Engineer: How does an antibody grip a surface crowded with both acidic and basic side chains, with only scattered hydrophobic ones? That is the problem at this site on the protein with UniProt accession O58714.

The target: MRVDLNSDLGESFGRYKLGLDEEVMKYITSANVACGWHAGDPLVMRKTVRLAKENDVQVGAHPGYPDLMGFGRRYMKLTPEEARNYILYQVGALYAFAKAEGLELQHVKPHGALYNAMVKEEDLARAVIEGILDFDKDLILVTLSNSRVADIAEEMGLKVAHEVFADRAYNPDGTLVPRGRPGAVIEDKEEIAERVISMVKDGGIRAINGEWVDLKVDTICVHGDNPKAVEITSYIRKVLEEEGVKIVPMKEFI

The starting Fv: VH: EVQLLESGGGLVQPGGSLRLSCAASGFTFSDYAMSWVRQAPGKGLEWVSSISGRGGKTYYADSVKGRFTISRDNSKNTLYLQMNSLRAEDTAVYYCAKDLRYWPSGYFDYWGQGTTVTVSS VL: QAVLTQPASLSASPGASASLTCTLRSGINVGTYYIYWYQQKPGSPPQYLLRYKSDSDKQQGSGVPSRFSGSKDASANAGILLISGLQSEDEADYYCMIWHSYAWVFGGGTKLTVL

The predicted pose of the binder on its target:
């Protein structure tokens, strides 16, 4: 059994520091690097790509809505043309720094409200996928496991990594319970570990109402926001290794 | 060959305690959830408790909650049921059952032969 | 009210079919549940037969003959175990089971007699 571990990085901007990128980079296989629209800037992008190179971590673009003030977490209505070209622009921008460090891009993971909107809006999902294909047909899209987005990407000839979240409760339909609802976020590291083992070994998890949700598991989202998040990330990696799961970049098996 | 062998049953007075064991072989024990299911004489099946592969998640029937504790020792390939404050209605054959999944799923693909617990004064 | 209700007994002739029902109580919709079925012969532990949620989401137990199949009757709010081509060795107790409210719940069981 093989799985990728991904994390959102490069989210600092200007003099503001967000996250513990150097610490979390030790435990992941794929870095989702902010592209300067919801977070990050050219200096942060270059530094983050270089940090990934130094840690043998694969680099992907983390494009979002043009919403620095809202960290890309507020929905924005886009035309298909806007969505397509916003993705192309942001992927190309990150690629410039990857190329400067002698690296290729592995993947694209949409950020925040854009990621969630694609699950609900097929025209948006198609436009985002078109933007990725305009850049490079060999990139891997990271999206919610067993989502309609994943099906659309496969229909359009784009490789897909199915993403799961061990620290988030699921609805029975395979969507995530919104943050802020009771039980939506799991904080106990032992419960997170049990959940991640079930996701990988059983191909599923129990939803918040107790019903079973089937999940395809290519990559697991992990966090590096603060020392506790890094500790949980380290623990997830340790537990997966103890269970005989190989942790390798998604490009090795997708 | 998957094999499950229960032991530790016997006669006990109300209020007493027993510890059941289930020795497992023929599969990687820590990969699968395990369960206890009981059957009172002449009655149907009643689920008692379940435990995940590493033991981090447990579930209990309301009828035994607070009195019974499920556990496992993966180094010994053994499932346990500690039964305290026993009542006459706990009298049953207790079966050990293997789940197909790491997280308790109800797919009990292999069952032991059972061990009998009799609670009587 | 019991979560699952099964008839206490059912009789059928060799070669015929038997339709065993497992009715969920009012307020629980059969359409969203996996219905698990177990067979138990006298003096033996139960054996897993199959599970059924829909025609596209079902699973037959290892070594279980294809004459055993699952379905649902939505109008009766019931899971159904169909046994076709009845044989004398099919005489047994049959239990349904679901996961409900963080608990596995068995039905009361149906004794199938093959006459």
């Amino acid at each position: 059994m093989r799985v990728d571990l991904n994390s959102d990085l490069g989210e600092s901007f200007g003099r503001y520091k967000l996250g513990l990128d150097e610490e979390v980079m030790k435990y992941i296989t794929s870095a989702n690097v902010a592209c300067g629209w919801h977070a990050g800037d050219p200096l942060v992008m270059r530094k983050t790509v270089r940090l990934a190179k130094e840690n043998d971590v694969q680099v992907g673009a983390h494009p979002g809505y043009p919403d620095l003030m809202g960290f890309g977490r507020r929905y924005m209505k886009l035309t298909p043309e806007e969505a397509r070209n916003y993705i192309l622009y942001q992927v190309g921008a990150l690629y410039a720094f990857a190329k400067a460090e002698g690296l290729e891009l592995q993947h694209v993971k949409p950020h925040g409200a854009l990621y969630n909107a694609m699950v609900k809006e097929e025209d948006l999902a198609r436009a985002v996928i078109e933007g990725i294909l305009d850049f490079d047909k060999d990139l891997i899209l990271v999206t919610l496991s067993n989502s309609r987005v994943a099906d659309i990407a496969e229909e359009m000839g784009l490789k897909v990594a199915h993403e799961v979240f061990a620290d988030r409760a699921y609805n029975p339909d395979g969507t995530l319970v919104p943050r802020g609802r009771p039980g939506a976020v799991i904080e106990d590291k032992e419960e997170i570990a049990e959940r991640v083992i079930s996701m990988v070994k059983d191909g599923g998890i129990r939803a918040i109402n107790g019903e079973w949700v089937d999940l395809k598991v290519d990559t697991i989202c992990v966090h590096g926001d603060n020392p506790k998040a890094v500790e949980i990330t380290s623990y997830i990696r340790k537990v997966l290794e103890e269970e005989g799961v190989k942790i390798v970049p998604m490009k090795e098996f997708i | 060959e998957v094999q499950l062998l229960e032991s530790g049953g016997g006669l006990v007075q109300p209020g007493g305690s027993l510890r059941l064991s289930c020795a497992a072989s023929g599969f990687t024990f820590s990969d699968y959830a395990m369960s206890w299911v009981r059957q009172a004489p002449g009655k149907g099946l009643e689920w008692v408790s379940s435990i995940s592969g590493r033991g981090g998640k447990t579930y209990y029937a309301d009828s035994v909650k607070g009195r019974f504790t499920i556990s496992r020792d993966n180094s010994k390939n053994t499932l346990y049921l500690q039964m305290n404050s026993l009542r006459a209605e706990d009298t049953a054959v207790y079966y050990c059952a293997k789940d197909l999944r790491y997280w308790p799923s109800g797919y009990f693909d292999y069952w032991g032969q059972g061990t009998t617990v009799t609670v009587s004064s | 009210q019991a979560v699952l209700t099964q008839p206490a007994s059912l009789s059928a002739s060799p070669g015929a079919s038997a339709s065993l029902t497992c009715t969920l109580r009012s307020g629980i919709n059969v359409g969203t549940y996996y219905i698990y079925w177990y067979q138990q012969k006298p003096g033996s532990p139960p054996q897993y037969l199959l599970r059924y949620k829909s025609d596209s989401d079902k699973q037959q137990g290892s070594g279980v003959p294809s004459r055993f199949s699952g379905s649902k009757d939505a109008s009766a709010n019931a899971g159904i175990l169909l046994i076709s081509g009845l044989q004398s060795e099919d005489e047994a107790d049959y239990y349904c089971m679901i996961w409900h409210s963080y608990a596995w719940v068995f039905g009361g069981g149906t004794k199938l007699t093959v006459l």

Analyst: Every structure and binding outcome here is computed, and none is measured. HC and LC mark the binder's heavy and light chains, each numbered sequentially.

Engineer: Will the target be bound less tightly with serine in place of HC Gly55, tyrosine in place of HC Trp103 and glutamate in place of LC Tyr34?

Analyst: Yes, far less tightly, by prediction. HC Trp103 originally lies against target Glu194, Arg195, Ser198, Ile205, Arg206 and Trp212, while HC Gly55 grazes Glu194. This candidate has no reliable pose, so contacts cannot assign blame. Possibly the loop needs glycine's flexibility.

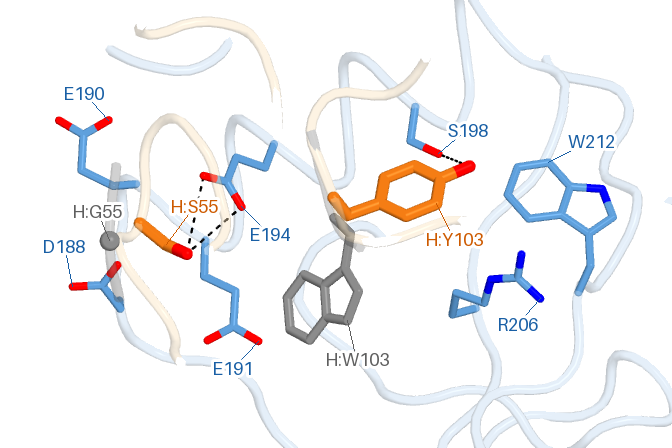
Tyrosine in place of HC Trp103 and serine in place of HC Gly55 near target Glu194 and Trp212, old binder overlaid on the new pose, with old side chains gray, new ones orange and target residues blue. Each close-up shows one of several predicted models, with close polar atoms joined by dashes; the text follows the consensus of the predictions, so the two can differ.

Engineer: What is the impact of tyrosine in place of HC Trp103, alanine in place of HC Tyr107 and glutamate in place of LC Tyr34?

Analyst: Slightly negative, the prediction says, so the start stays. The smaller ring keeps target Ser198, Arg206 and a backbone hydrogen bond to Asp202, but gives up the remaining packing. LC Glu34 gains a salt bridge to target Arg206, while LC Trp99 loses its hydrogen bond to target Gly210.

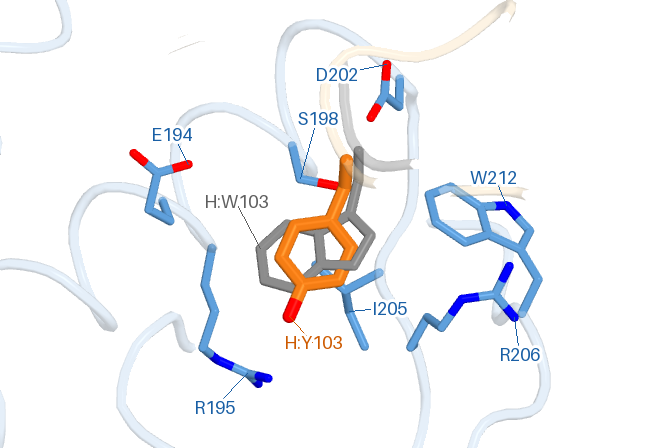
Tyrosine in place of HC Trp103, with target Ser198, Asp202 and Arg206.

Engineer: Would I get a better binder with histidine in place of HC Ser35, tyrosine in place of HC Trp103 and glutamate in place of LC Tyr34?

Analyst: Yes, a better predicted binder, and it becomes the running best. The contacts don't explain why: HC His35 has no stable target contact, HC Tyr103 packs only against target Ser198, and hydrogen bonds to target Arg206, Ile208 and Gly210 disappear. Histidine may help support the loops, but that is inference.

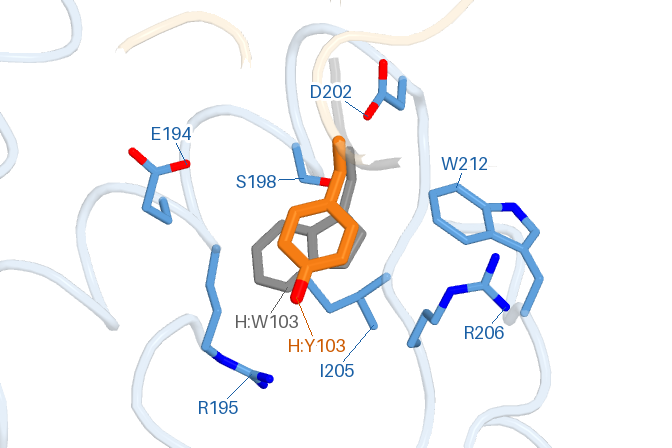
Tyrosine in place of HC Trp103, with target Ser198, Asp202 and Trp212.

Engineer: Will binding weaken with tryptophan in place of HC Tyr107?

Analyst: Yes, slightly, as modelled, so tyrosine stays. Neither ring holds a contact with the target, which suggests an indirect cost.

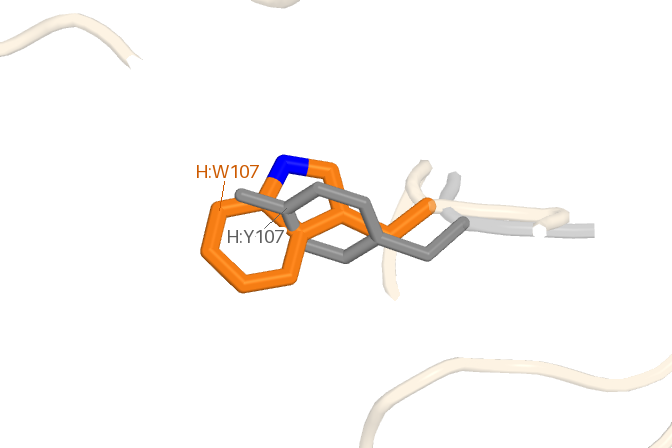
Tryptophan in place of HC Tyr107, with no target residue close enough to draw.

Engineer: How would you describe the impact of methionine in place of HC Phe108, valine in place of HC Tyr110 and serine in place of LC Tyr102?

Analyst: Slightly positive in the prediction, and all three carry forward. None of these positions steadily touches the target before or after, so the gain is unexplained and belongs to the group.

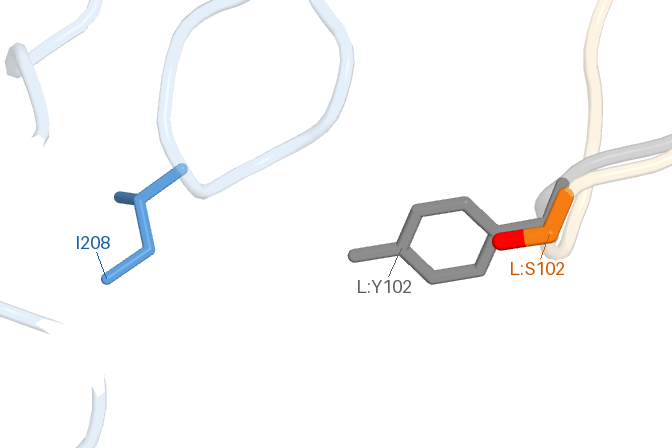
Serine in place of LC Tyr102, near target Ile208.

Engineer: Would ordering phenylalanine in place of HC Met108, tyrosine in place of HC Val110 and tyrosine in place of LC Lys53 give me a better binder?

Analyst: No, one predicted to be far worse. The pose changes, and LC Lys53's salt bridge with target Glu211 gives way to a tyrosine brushing target Met1. The HC mutations merely restore earlier residues, so losing the lysine is the likeliest cause.

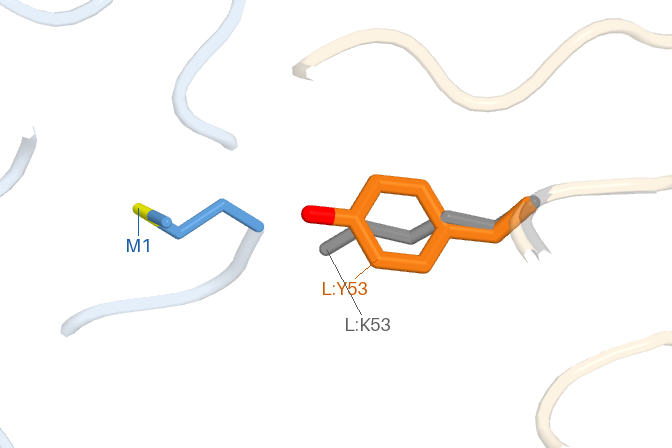
Tyrosine in place of LC Lys53 near target Met1, with the old binder overlaid on the new pose.

Engineer: Will the target be held less tightly with glutamate in place of HC Asp31 and isoleucine in place of both HC Arg101 and HC Tyr102?

Analyst: Yes, far less tightly as computed, and in a different pose. In the running best, HC Asp31 pairs with target Lys201, and HC Arg101 rests on target Asp202 and Trp212. HC Tyr102 lies along the target helix from Glu194 to Lys201 and hydrogen-bonds to Glu194. All of that goes, leaving the isoleucines near target Glu252 and Asp56. Isoleucine offers neither charge nor a hydroxyl, though no single mutation can be blamed.

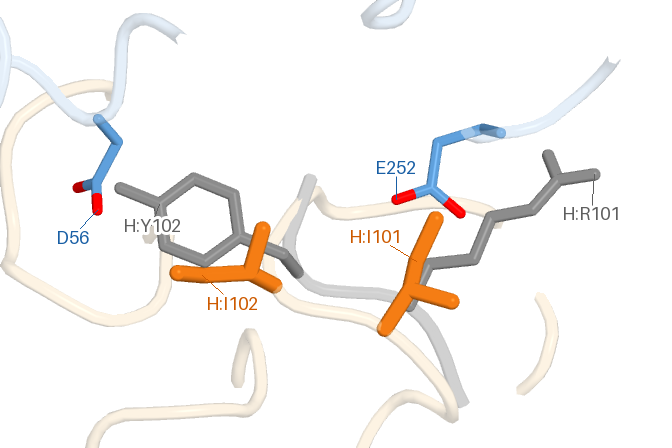
Isoleucine in place of HC Arg101 and HC Tyr102 near target Glu252 and Asp56, with the old binder overlaid on the new pose.

Engineer: What is the effect of tryptophan in place of HC Tyr103, tyrosine in place of HC Val110 and aspartate in place of LC Ser101?

Analyst: Negligible, by prediction, so nothing carries forward. Tryptophan regains broad packing, and the other two positions have no stable target contact. HC Lys57 trades packing on target Glu194 for a salt bridge to Glu191, and HC Arg54 loses packing on target Glu243. Gains and losses may cancel.

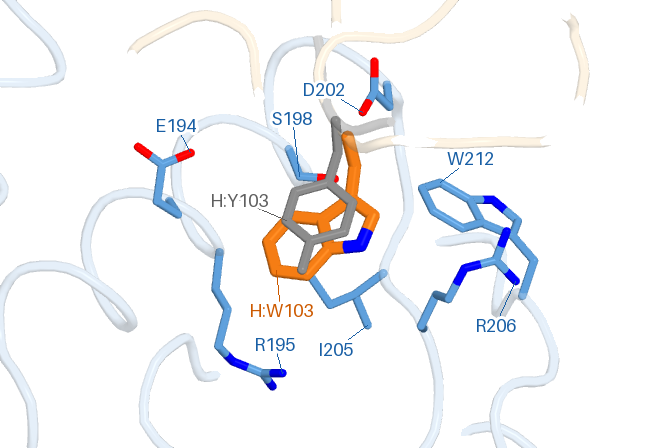
Tryptophan in place of HC Tyr103, with target Arg195, Ile205 and Trp212.

Engineer: Would tryptophan in place of HC Tyr103 with phenylalanine in place of HC Met108 make a better binder?

Analyst: Yes, a slightly better one is expected, and it becomes the running best. The larger indole reaches beyond target Ser198 to Glu194, Arg195, Ile205, Arg206 and Trp212, spanning helix and strand. That plausibly helps, although HC Phe108 could contribute without touching the target.

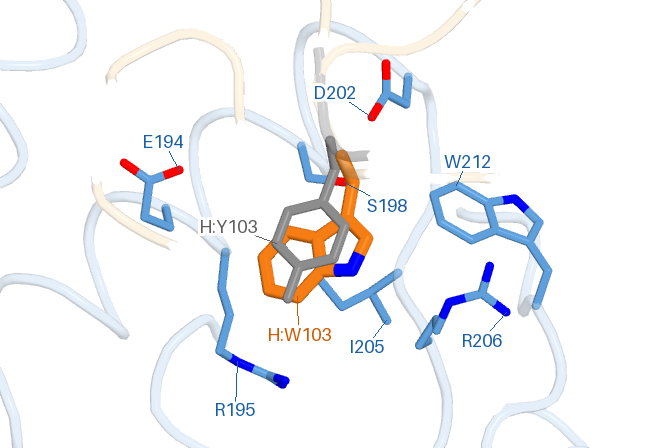
Tryptophan in place of HC Tyr103, with target Glu194, Arg206 and Trp212.

Engineer: Will binding loosen with histidine in place of HC Ser30 and tyrosine in place of HC Gly56?

Analyst: No, it is modelled as about equally tight, and the running best stands. Histidine gains a hydrogen bond to target Glu243. Tyrosine lies against target Glu190 and Glu194 but forfeits glycine's backbone hydrogen bond to Glu194. Elsewhere, new hydrogen bonds come with lost packing, apparently an even trade.

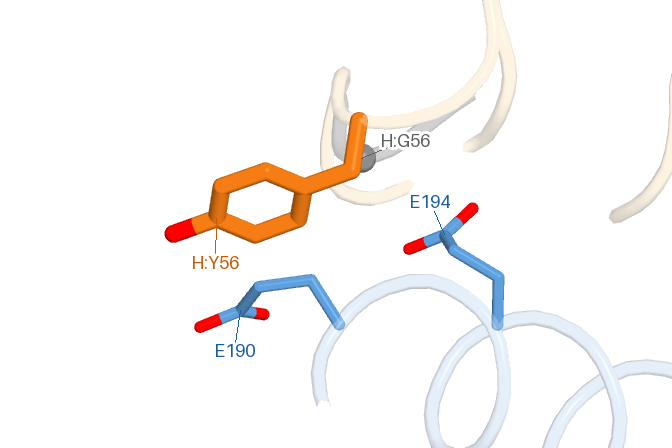
Tyrosine in place of HC Gly56, with target Glu190 and Glu194.

Engineer: How does binding respond to tyrosine in place of both HC Trp103 and HC Val110, with aspartate in place of LC Ser101?

Analyst: The predicted effect is slightly negative, so this candidate is dropped. Packing at HC position 103 shrinks to target Ser198, though the backbone bond to Asp202 survives. The other positions stay off the interface, making the smaller ring the likely cost.

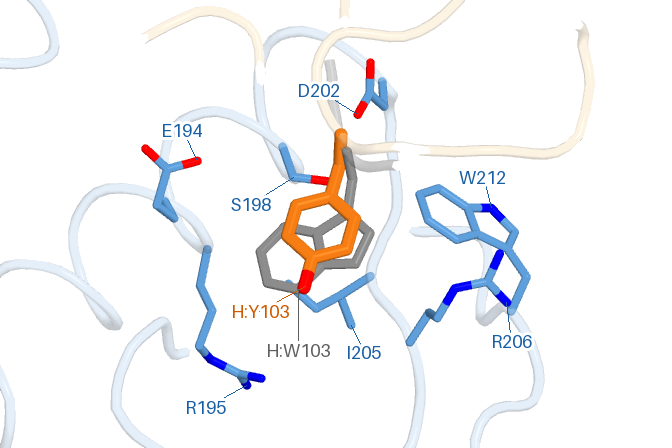
Tyrosine in place of HC Trp103, with target Ser198, Asp202 and Ile205.

Engineer: Would threonine in place of HC Lys57 and glutamine in place of HC Pro104 improve on what I have?

Analyst: No, the computed binder is worse. Threonine hydrogen-bonds to target Glu194, but HC Gly56 loses its own bond there, and HC Trp103 comes off target Trp212. A new salt bridge from LC Glu34 to target Arg206 does not rescue it. Glutamine only grazes the target, and proline's rigidity may have been positioning the neighbouring tryptophan.

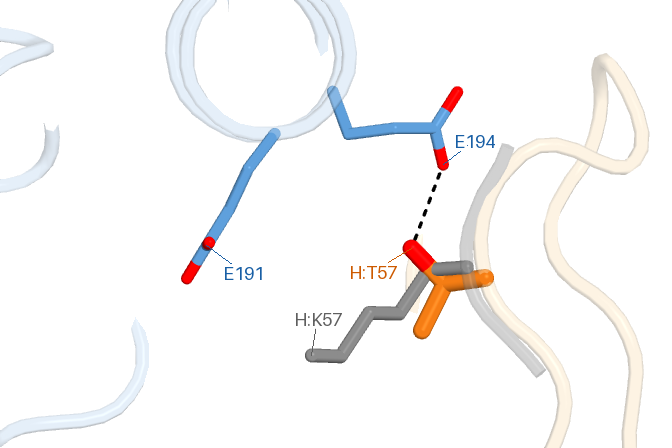
Threonine in place of HC Lys57, with target Glu191 and Glu194.

Engineer: Will the target be bound less tightly with tyrosine in place of both HC Trp103 and HC Val110, and aspartate in place of LC Ser102?

Analyst: No, about equally tightly in the prediction, leaving the running best unchanged. Packing at HC position 103 again narrows to target Ser198, HC Lys57 settles against target Glu194, and the other mutated positions make no lasting contact. Tryptophan's advantage therefore looks small and dependent on context.

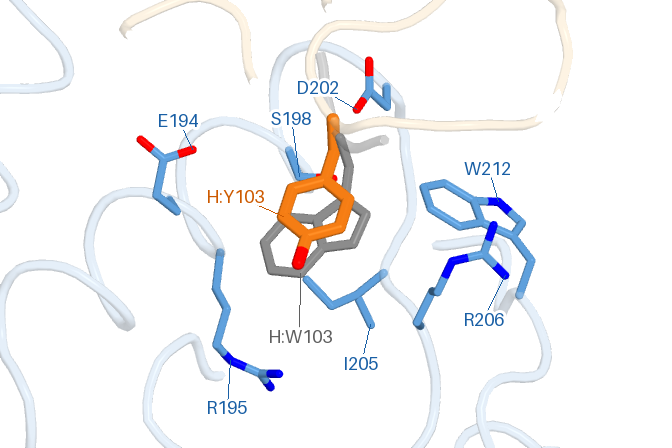
Tyrosine in place of HC Trp103, with target Glu194, Ser198 and Trp212.

Engineer: What is the impact of tyrosine in place of HC Val110 and aspartate in place of LC Ser101?

Analyst: Negligible as modelled, and neither is kept. Neither position engages the target. This pair fares slightly worse when HC Tyr103 accompanies it, which supports a modest preference for tryptophan there.

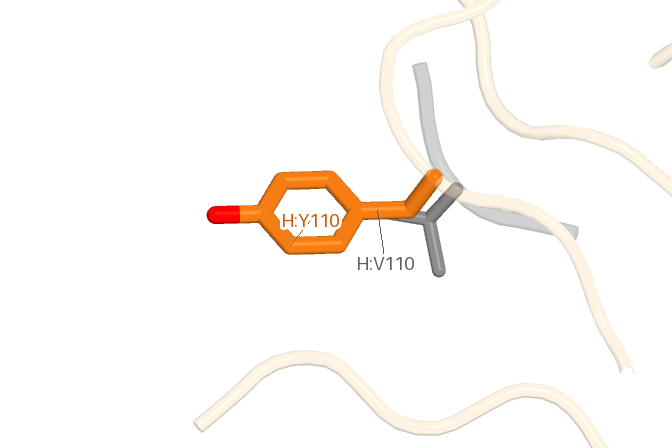
Tyrosine in place of HC Val110, with no target residue close enough to draw.

Engineer: Which design is best overall?

Analyst: The candidate that restores HC Trp103 and HC Phe108 together: VH: EVQLLESGGGLVQPGGSLRLSCAASGFTFSDYAMHWVRQAPGKGLEWVSSISGRGGKTYYADSVKGRFTISRDNSKNTLYLQMNSLRAEDTAVYYCAKDLRYWPSGYFDVWGQGTTVTVSS VL: QAVLTQPASLSASPGASASLTCTLRSGINVGTYEIYWYQQKPGSPPQYLLRYKSDSDKQQGSGVPSRFSGSKDASANAGILLISGLQSEDEADYYCMIWHSSAWVFGGGTKLTVL

It differs from the start by HC His35, HC Val110, LC Glu34 and LC Ser102, and is predicted to bind far better, with a confidently modelled interface. None of these residues steadily contacts the target, so their benefit is presumably indirect.

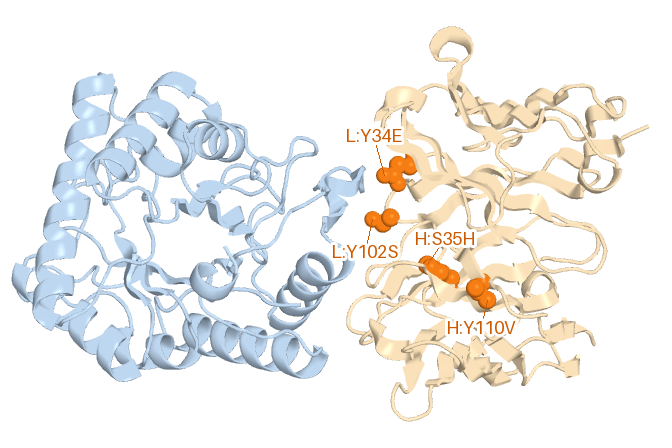
The final complex, with the target pale blue, the binder pale orange and side chains that differ from the start as orange spheres.

Engineer: So what does this target want from a binder?

Analyst: The predictions favor an aromatic centre ringed by complementary charges. HC Tyr102 lies along the target helix and HC Trp103 spans helix and strand, both making backbone hydrogen bonds with target Asp202. Tyrosine can replace that tryptophan at little cost. HC Arg101 lays its long side chain on target Asp202 and Trp212, and LC Trp99 covers target Arg206.

Around them, HC Asp31 pairs with target Lys201, HC Arg54 with target Glu242 and Glu243, and LC Lys53 with target Glu211. The small HC Ser52 and HC Gly56 hydrogen-bond to target Glu194.

Though the evidence comes from combined mutations, the predictions argue against removing the charge of LC Lys53 or putting isoleucines at HC positions 101 and 102, and suggest caution in replacing HC Gly55 or HC Pro104. They favor preserving the central contacts while varying the residues behind them.